The target is a bacterial YgjP-like metallopeptidase domain-containing protein.

Target sequence: MEIIYKPIRHAYAKITKEGNLQLCIPSRLRDNQKFKEQLLEKGEKLLLRYNKKNHIQSVTDEYVLLFGEQVPLQEVTSSPKKLATELKHILYDYAKPLFDEYSEKLKTPYNELKIRKVTAKWGSCTSDQRMMLNTNLVHLPTRLIQYVIIHEACHLKIKNHSPRFRNLVEIYCPNYKLLRKELRSFILK

Starting nanobody, numbered sequentially along the chain: EVQLVESGGGLVQAGGSLRLSCAASGSIFRIRLVGWYRQAPGKQRVVVASIDPQALTIYSNSVKGRFTISRDNAKNTVYLQMNSLKPEDTAVYYCWLSRFRGRSYWGQGTQVTVSS

The predicted pose of the binder on its target:
């Protein structure tokens, strides 16, 4: 994803021929963080719709979908046989610092993080504080991955899906209901 | 291999501003979580801000509203705009890239000193 500042009147988002999100922002709005966040949210929705409409696959001979964007396969791995391991490393490297940060914010440690390819769920937190993320999350836009991270981190404090748990998730993820709905549109089954 | 070069540190009066830059060499910058840590004298290195490949940001509570992290993937560069600086912001600031194949990448650090 790229952010480009131009002498234009109106901001826009587009998807490049390579399948990448590009945000073009008027130079006068460079320091307007709220505007940039709103445009980014619209851009990620555009990327999701684009990938669905064009039947963009997670992995092909030419590219792998990373964080919702097409990345040339040779940039990710030297060998197709190593791709599954590289995807686990990429997701782990993204998620580990975020779990550490939310563990600190929640004042509750966790024991480990593992990345596994499973068919039933996007993530889990065991009663003994072991975190798991599904490898397939690596293909999704990072807002959806962060939602899963926040959701599982909140289970360090509250082990059920009560209103109290949902309120805790909402503190760290105010738009969680929208993100949960968007995540359900991706197939695990 | 990835190398990180920070710049923009220095001495500034309280209430002032500084902009830190970190240029990364090597591949795959655009798919990494990147950020800034700081270490005050006698304290542990702590996170200041991070920004992900989709430009989602996370700030520590102590800097939220005053500091702004941004990235330019075309230039392999991450920035930290620091406004309304306070003496407690005095620290060595480190650029950081998320671990890749079990290895975290750190810059050498740049000193920021805020005089009262």
């Amino acid at each position: 994803m790229e952010i480009i500042y131009k002498p234009i009147r109106h901001a826009y988002a587009k998807i490049t021929k390579e399948g990448n999100l590009q945000l073009c922002i008027p130079s006068r709005l460079r320091d307007n963080q709220k505007f940039k966040e709103q445009l980014l949210e619209k851009g990620e929705k555009l990327l999701l719709r684009y990938n669905k409409k064009n039947h963009i696959q997670s992995v092909t001979d030419e590219y792998v979908l990373l964080f919702g964007e097409q990345v040339p396969l040779q940039e990710v791995t030297s060998s197709p046989k190593k791709l599954a391991t590289e995807l686990k490393h990429i997701l782990y490297d993204y998620a580990k610092p975020l779990f550490d940060e939310y563990s600190e914010k929640l004042k509750t440690p966790y024991n480990e993080l593992k990345i596994r390819k499973v068919t039933a769920k996007w993530g889990s937190c065991t009663s003994d504080q072991r975190m798991m993320l599904n490898t397939n999350l690596v293909h999704l836009p990072t807002r959806l991955i962060q939602y899963v991270i926040i959701h599982e981190a909140c289970h360090l404090k509250i082990k059920n899906h009560s209103p109290r748990f949902r309120n805790l998730v909402e503190i760290y993820c105010p738009n969680y209901k929208l993100l949960r709905k968007e995540l359900r549109s991706f197939i695990l089954k | 291999e990835v190398q990180l070069v920070e710049s923009g540190g220095g001495l500034v009066q309280a209430g002032g501003s500084l902009r830190l830059s970190c240029a990364a060499s090597g591949s795959i910058f655009r798919i990494r979580l990147v950020g800034w840590y700081r270490q005050a004298p006698g304290k542990q290195r702590v996170v200041v801000a991070s920004i992900d490949p989709q430009a989602l940001t996370i700030y520590s509570n102590s800097v939220k509203g005053r500091f702004t992290i941004s990235r330019d993937n075309a230039k392999n560069t991450v920035y930290l705009q620091m406004n309304s600086l306070k003496p407690e912001d005095t620290a060595v600031y480190y650029c950081w890239l998320s671990r890749f194949r079990g290895r975290s990448y750190w810059g050498q650090g740049t000193q920021v000193t805020v005089s009262s």

Every structure and binding outcome here is computed, and none is measured.

## Aspartate at 33

Is the nanobody predicted to bind less well with leucine 33 changed to aspartate? Yes, far less well. In the starting design, this CDR1 leucine rests against the target's Pro97 and Leu98, and without it no reliable bound arrangement emerges. A charged carboxylate is probably a poor partner for that nonpolar patch.

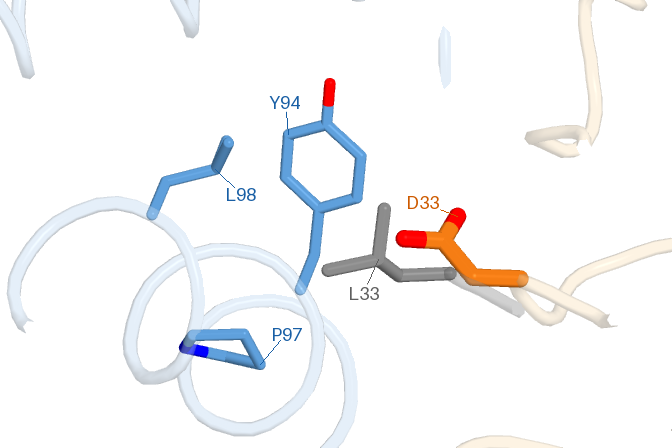
Leucine 33 (old side chain, gray) to aspartate (new, orange), with the target's Tyr94, Pro97 and Leu98 in blue. These views use one predicted model apiece and draw its polar contacts as dashes; only those that persist from model to model count as bonds in the text.

## Histidine at 33

Does leucine 33 to histidine raise, lower or preserve predicted binding? It lowers it sharply, leaving the nanobody's placement uncertain. Histidine is closer to leucine in size, but its flat, polar ring seems unable to replace the hydrocarbon contact with the target's Pro97 and Leu98.

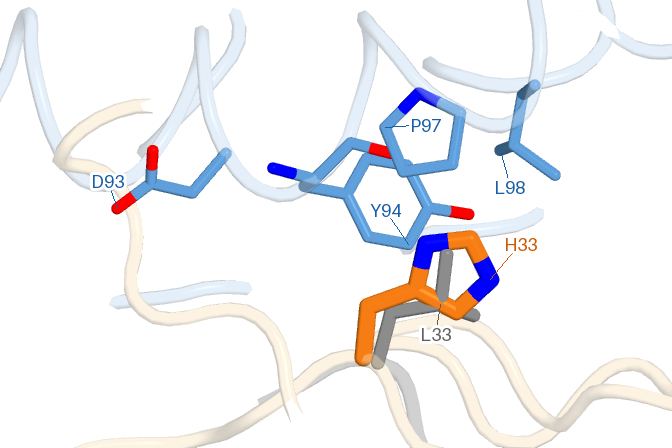
Leucine 33 to histidine, laid onto the earlier pose, near the target's Tyr94, Pro97 and Leu98.

## Valine at 52

What is the expected effect of aspartate 52 to valine? Greatly reduced binding, with no dependable model of the complex. The nanobody's Asp52, in CDR2, hydrogen bonds to the target's Tyr94, Thr142 and Gln146. Valine's side chain cannot make those bonds, which likely explains the loss.

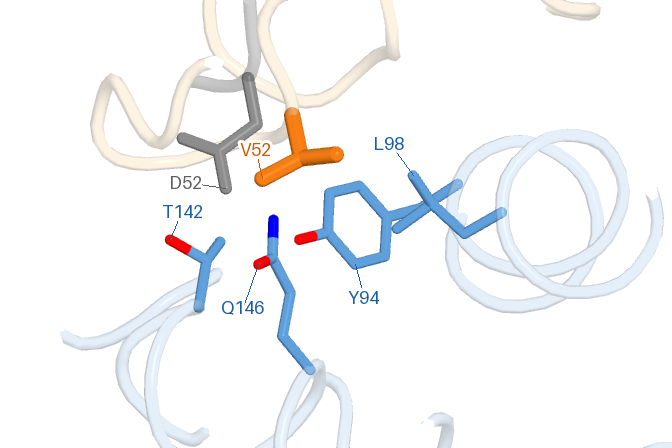
Aspartate 52 to valine, laid onto the earlier pose, near the target's Tyr94, Thr142 and Gln146.

## Lysine at 33

Does leucine 33 to lysine weaken modelled binding? Yes, by a wide margin, and the nanobody finds no convincing position. Lysine has a hydrocarbon stem to offer the target's Pro97 and Leu98, but it ends in a charge. The patch apparently tolerates neither sign of charge.

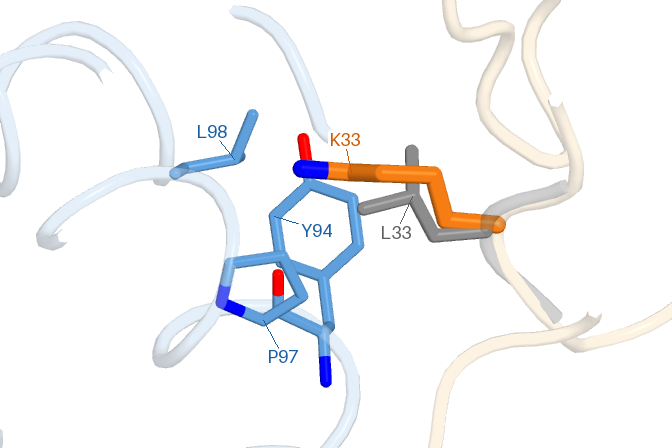
Leucine 33 to lysine, laid onto the earlier pose, near the target's Tyr94, Pro97 and Leu98.

## Lysine at 54

Is glutamine 54 to lysine predicted to strengthen, weaken or preserve binding? It weakens it greatly, and the bound arrangement becomes unreliable. Gln54 in CDR2 hydrogen bonds to the target's Glu69 and Phe67 backbone while leaning on Thr142. Lysine might seem a natural partner for Glu69, but it is longer and cannot accept hydrogen bonds, so it may fit this site badly.

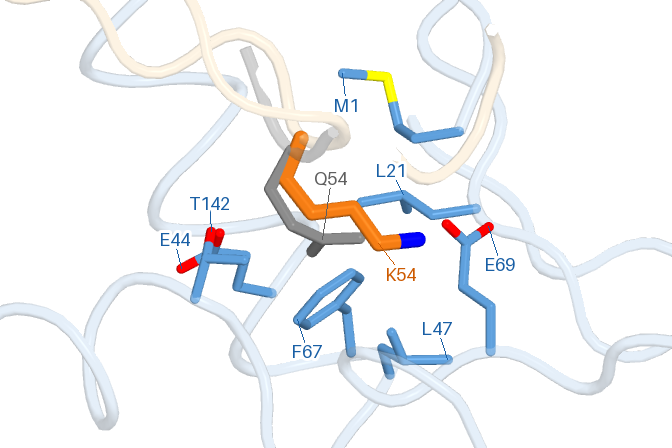
Glutamine 54 to lysine, laid onto the earlier pose, near the target's Phe67, Glu69 and Thr142.

## Lysine at 98

What does serine 98 to lysine do to computed binding? It reduces it heavily, with no trustworthy placement on the target. This CDR3 serine only grazes the target's Asp93, so its contacts explain little. Lysine could in principle pair with that acid, but there may be too little room for it.

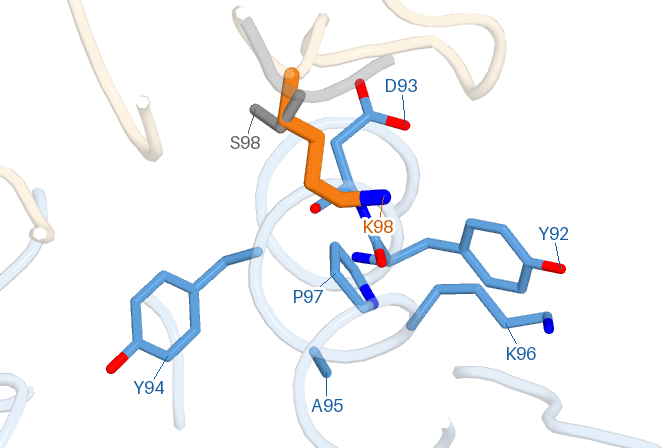
Serine 98 to lysine, laid onto the earlier pose, near the target's Asp93, Lys96 and Pro97.

## Threonine at 56

Is leucine 56 to threonine expected to bind less well than the running best? Yes, much less well, and the docking becomes uncertain. Leu56 in CDR2 lies against the target's Leu40, Thr142, Arg143 and Gln146. Shorter, more polar threonine probably cannot fill that space. The starting design remains the running best.

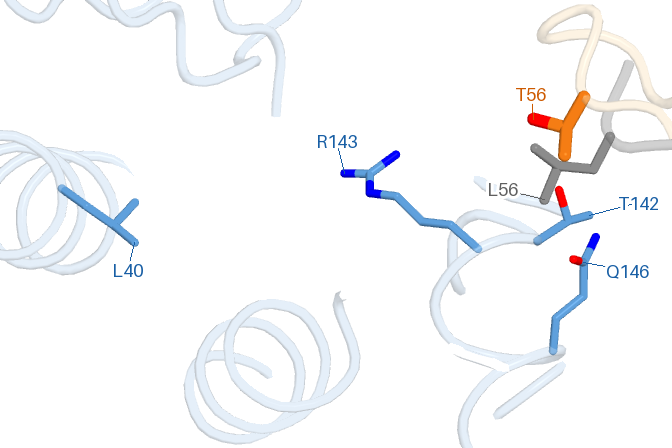
Leucine 56 to threonine, with the target's Leu40, Thr142, Arg143 and Gln146.

## Leucine at 55

Does alanine 55 to leucine raise, lower or preserve predicted binding? It raises it. The CDR2 alanine merely brushes the target's Met1, Ile3 and Leu40, whereas leucine settles against Met1 and Ile3. The longer side chain plausibly buries nonpolar surface that a methyl group can hardly reach. This change is carried forward.

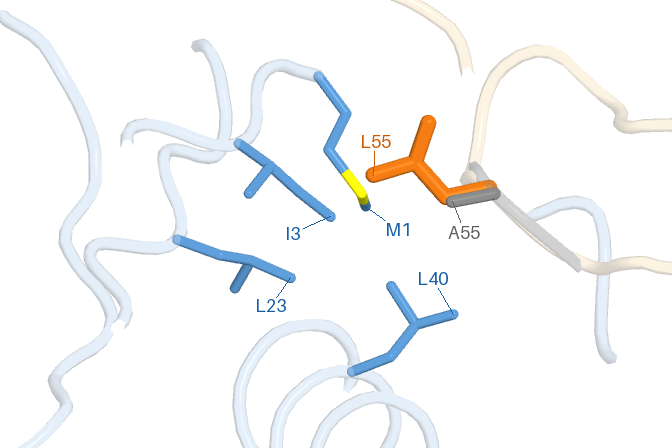
Alanine 55 to leucine, with the target's Met1, Ile3 and Leu40.

## Asparagine at 54

How does glutamine 54 to asparagine affect modelled binding? It enhances it greatly. In the running best, Gln54 touches the target's Met1, Phe67 and Thr142 and hydrogen bonds to the Phe67 backbone. Asparagine keeps that bond and still touches Met1 and Thr142, while adding hydrogen bonds to both the backbone and side chain of Thr142. Being one carbon shorter seems to put the amide within reach of both target loops, a geometry lysine cannot copy.

Elsewhere, the nanobody's Ile28 and Phe100 pick up the target's Glu75 and His89, respectively, while its Leu56, Thr68 and Arg99 let go of Gln146, Gln33 and Asp93. Asn54 joins Leu55 in the running best.

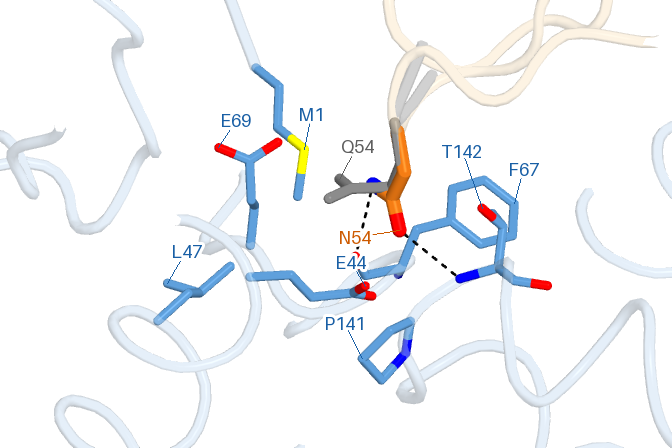
Glutamine 54 to asparagine, with the target's Met1, Phe67 and Thr142.

## Tyrosine at 30

Does arginine 30 to tyrosine weaken predicted binding? No, it comes out about the same. Arg30 in CDR1 lies on the target's Val71 and forms a salt bridge with Glu75. Tyrosine keeps the Val71 contact and hydrogen bonds to Glu75, suggesting that a neutral donor can stand in for the charge. Other contacts shuffle, with the nanobody's Phe100 taking over from its Ile31 on the target's Ile90. The running best keeps arginine.

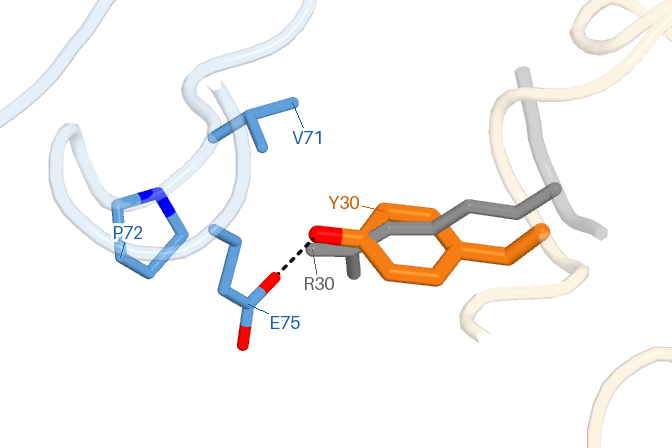
Arginine 30 to tyrosine, with the target's Val71, Pro72 and Glu75.

## Tyrosine at 33

Is leucine 33 to tyrosine expected to improve, impair or preserve binding? It impairs it severely, leaving no credible bound arrangement. The ring may be too bulky for the spot beside the target's Pro97 and Leu98. Together with aspartate, histidine and lysine, this suggests a need for both leucine's shape and its nonpolar character.

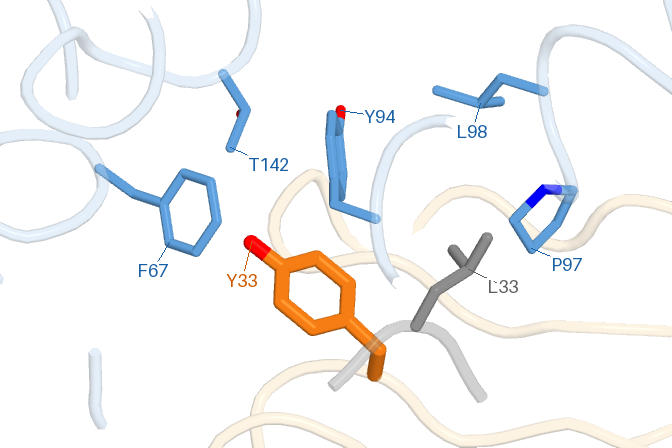
Leucine 33 to tyrosine, with the target's Tyr94, Pro97 and Leu98.

## Methionine at 30

What is the predicted consequence of arginine 30 to methionine? Reduced binding. Methionine still covers the target's Val71 but loses the salt bridge to Glu75. The nanobody's Ile28 also leaves Glu75, and its Asn73 loses a hydrogen bond to the target's Met1 backbone. Given the tyrosine result, the missing polar link to Glu75 is a likely cause.

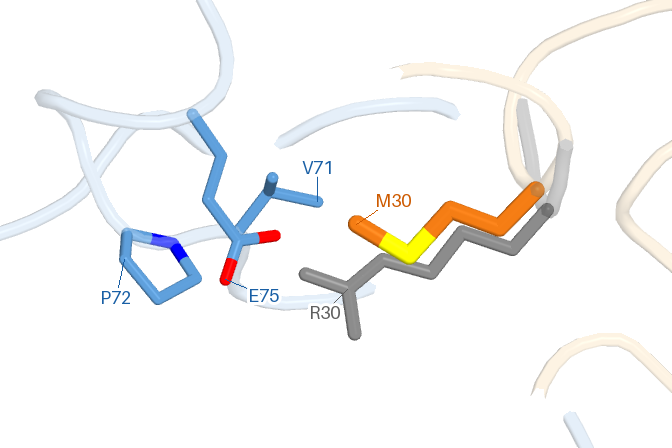
Arginine 30 to methionine, with the target's Val71, Pro72 and Glu75.

## Tyrosine at 28

Does isoleucine 28 to tyrosine bind less well than the running best in the model? Yes, less well. Ile28 in CDR1 touches the target's Glu75, and tyrosine keeps that contact while adding a hydrogen bond to the Glu75 backbone. The contacts do not explain the drop, a reminder that an extra hydrogen bond need not help.

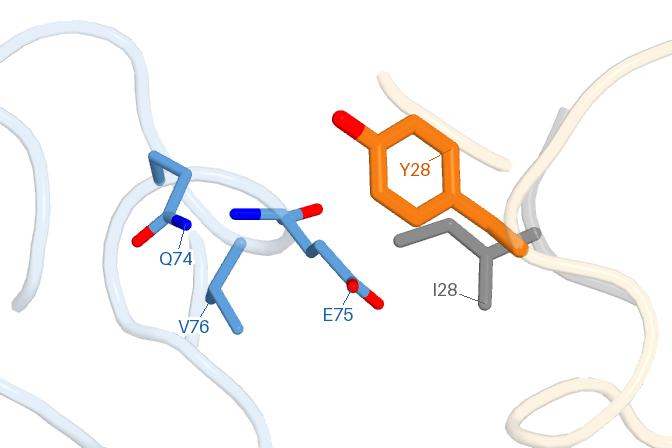
Isoleucine 28 to tyrosine, with the target's Gln74, Glu75 and Val76.

## Isoleucine at 30

Does arginine 30 to isoleucine raise, lower or preserve computed binding? It lowers it. Isoleucine holds neither of arginine's target partners, Val71 and Glu75. In CDR3, Arg99 gains contact with the target's Asp93, but Phe100 loses its backbone hydrogen bond to Asp93 and its contact with His89. Position 30 appears to need both reach and a hydrogen bond donor.

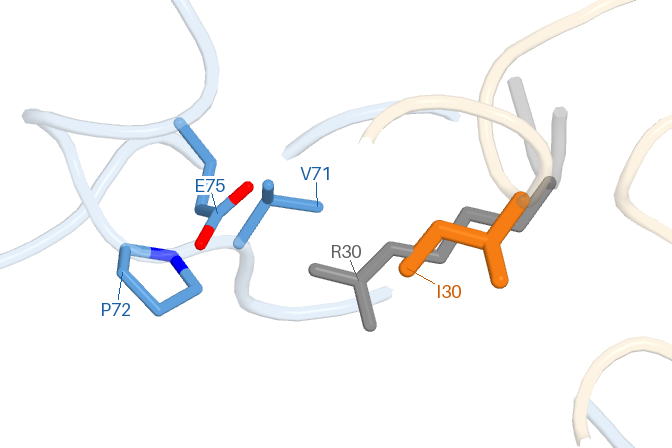
Arginine 30 to isoleucine, with the target's Val71, Pro72 and Glu75.

## Phenylalanine at 56

What does leucine 56 to phenylalanine mean for predicted binding? A large reduction. Leucine in the running best touches the target's Arg143, whereas the ring meets Gln146 instead. New contacts form elsewhere, but the nanobody's Ile31, Leu33 and Phe100 lose the target's Ile90, Leu98 and His89, respectively. The ring may push the whole interface askew. Since threonine also fares badly, the site seems particular about size.

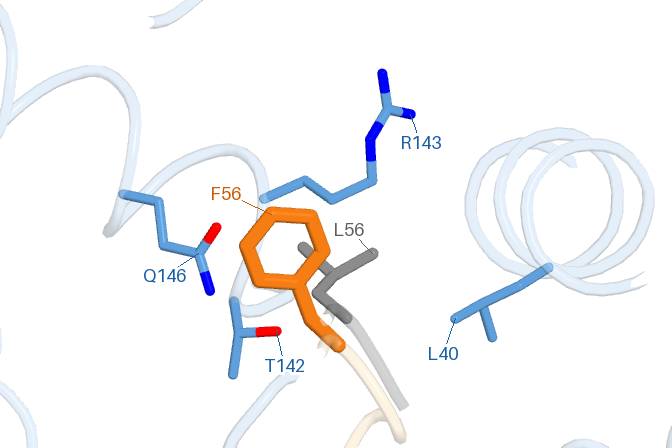
Leucine 56 to phenylalanine, with the target's Leu40, Thr142, Arg143 and Gln146.

## Aspartate at 28

Is isoleucine 28 to aspartate predicted to weaken binding? No, it improves it. Aspartate gives up isoleucine's contact with the target's Glu75 and finds no lasting partner of its own. Meanwhile, the nanobody's Thr68 regains the target's Gln33, and its Phe100 leaves His89. These shifts do not clearly explain the gain, though a small, water-friendly residue may suit this spot better than isoleucine or tyrosine. The change is kept.

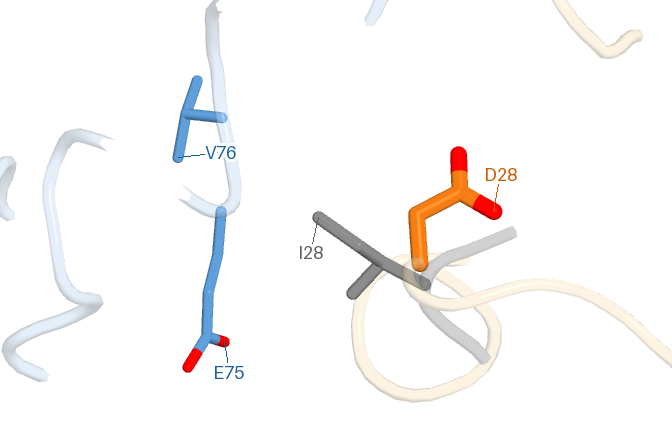
Isoleucine 28 to aspartate, with the target's Glu75 and Val76.

## What the predictions favor

The best design overall combines alanine 55 to leucine, glutamine 54 to asparagine and isoleucine 28 to aspartate. It is predicted to bind far better than the starting nanobody, with a confidently modelled interface.

Final sequence: EVQLVESGGGLVQAGGSLRLSCAASGSDFRIRLVGWYRQAPGKQRVVVASIDPNLLTIYSNSVKGRFTISRDNAKNTVYLQMNSLKPEDTAVYYCWLSRFRGRSYWGQGTQVTVSS

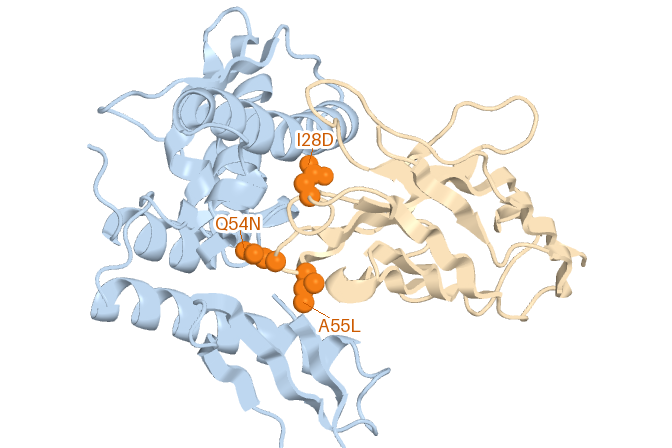
The final complex, with the target pale blue, the nanobody pale orange and the changed side chains as orange spheres.

In CDR2, the predictions favor short polar side chains beside aliphatic ones. Asp52 hydrogen bonds to the target's Tyr94, Thr142 and Gln146, and Asn54 links the Phe67 backbone to Thr142. Leu55 covers the target's Met1 and Ile3, while Leu56 fits against Leu40, Thr142 and Arg143.

In CDR1, they favor leucine at 33 against the target's Pro97 and Leu98, and a long hydrogen bond donor at 30, arginine or tyrosine, spanning Val71 and Glu75. Position 28 does best as aspartate, without a direct contact. The target's Asp93 is also well engaged in the final model, through a salt bridge with the nanobody's Arg32 and hydrogen bonds from CDR3, including Ser98.

The predictions argue against charges or rings at 33, valine at 52, threonine or phenylalanine at 56, purely nonpolar residues at 30 and tyrosine at 28. They also disfavor lysine at 54 or 98, even with a target acid nearby.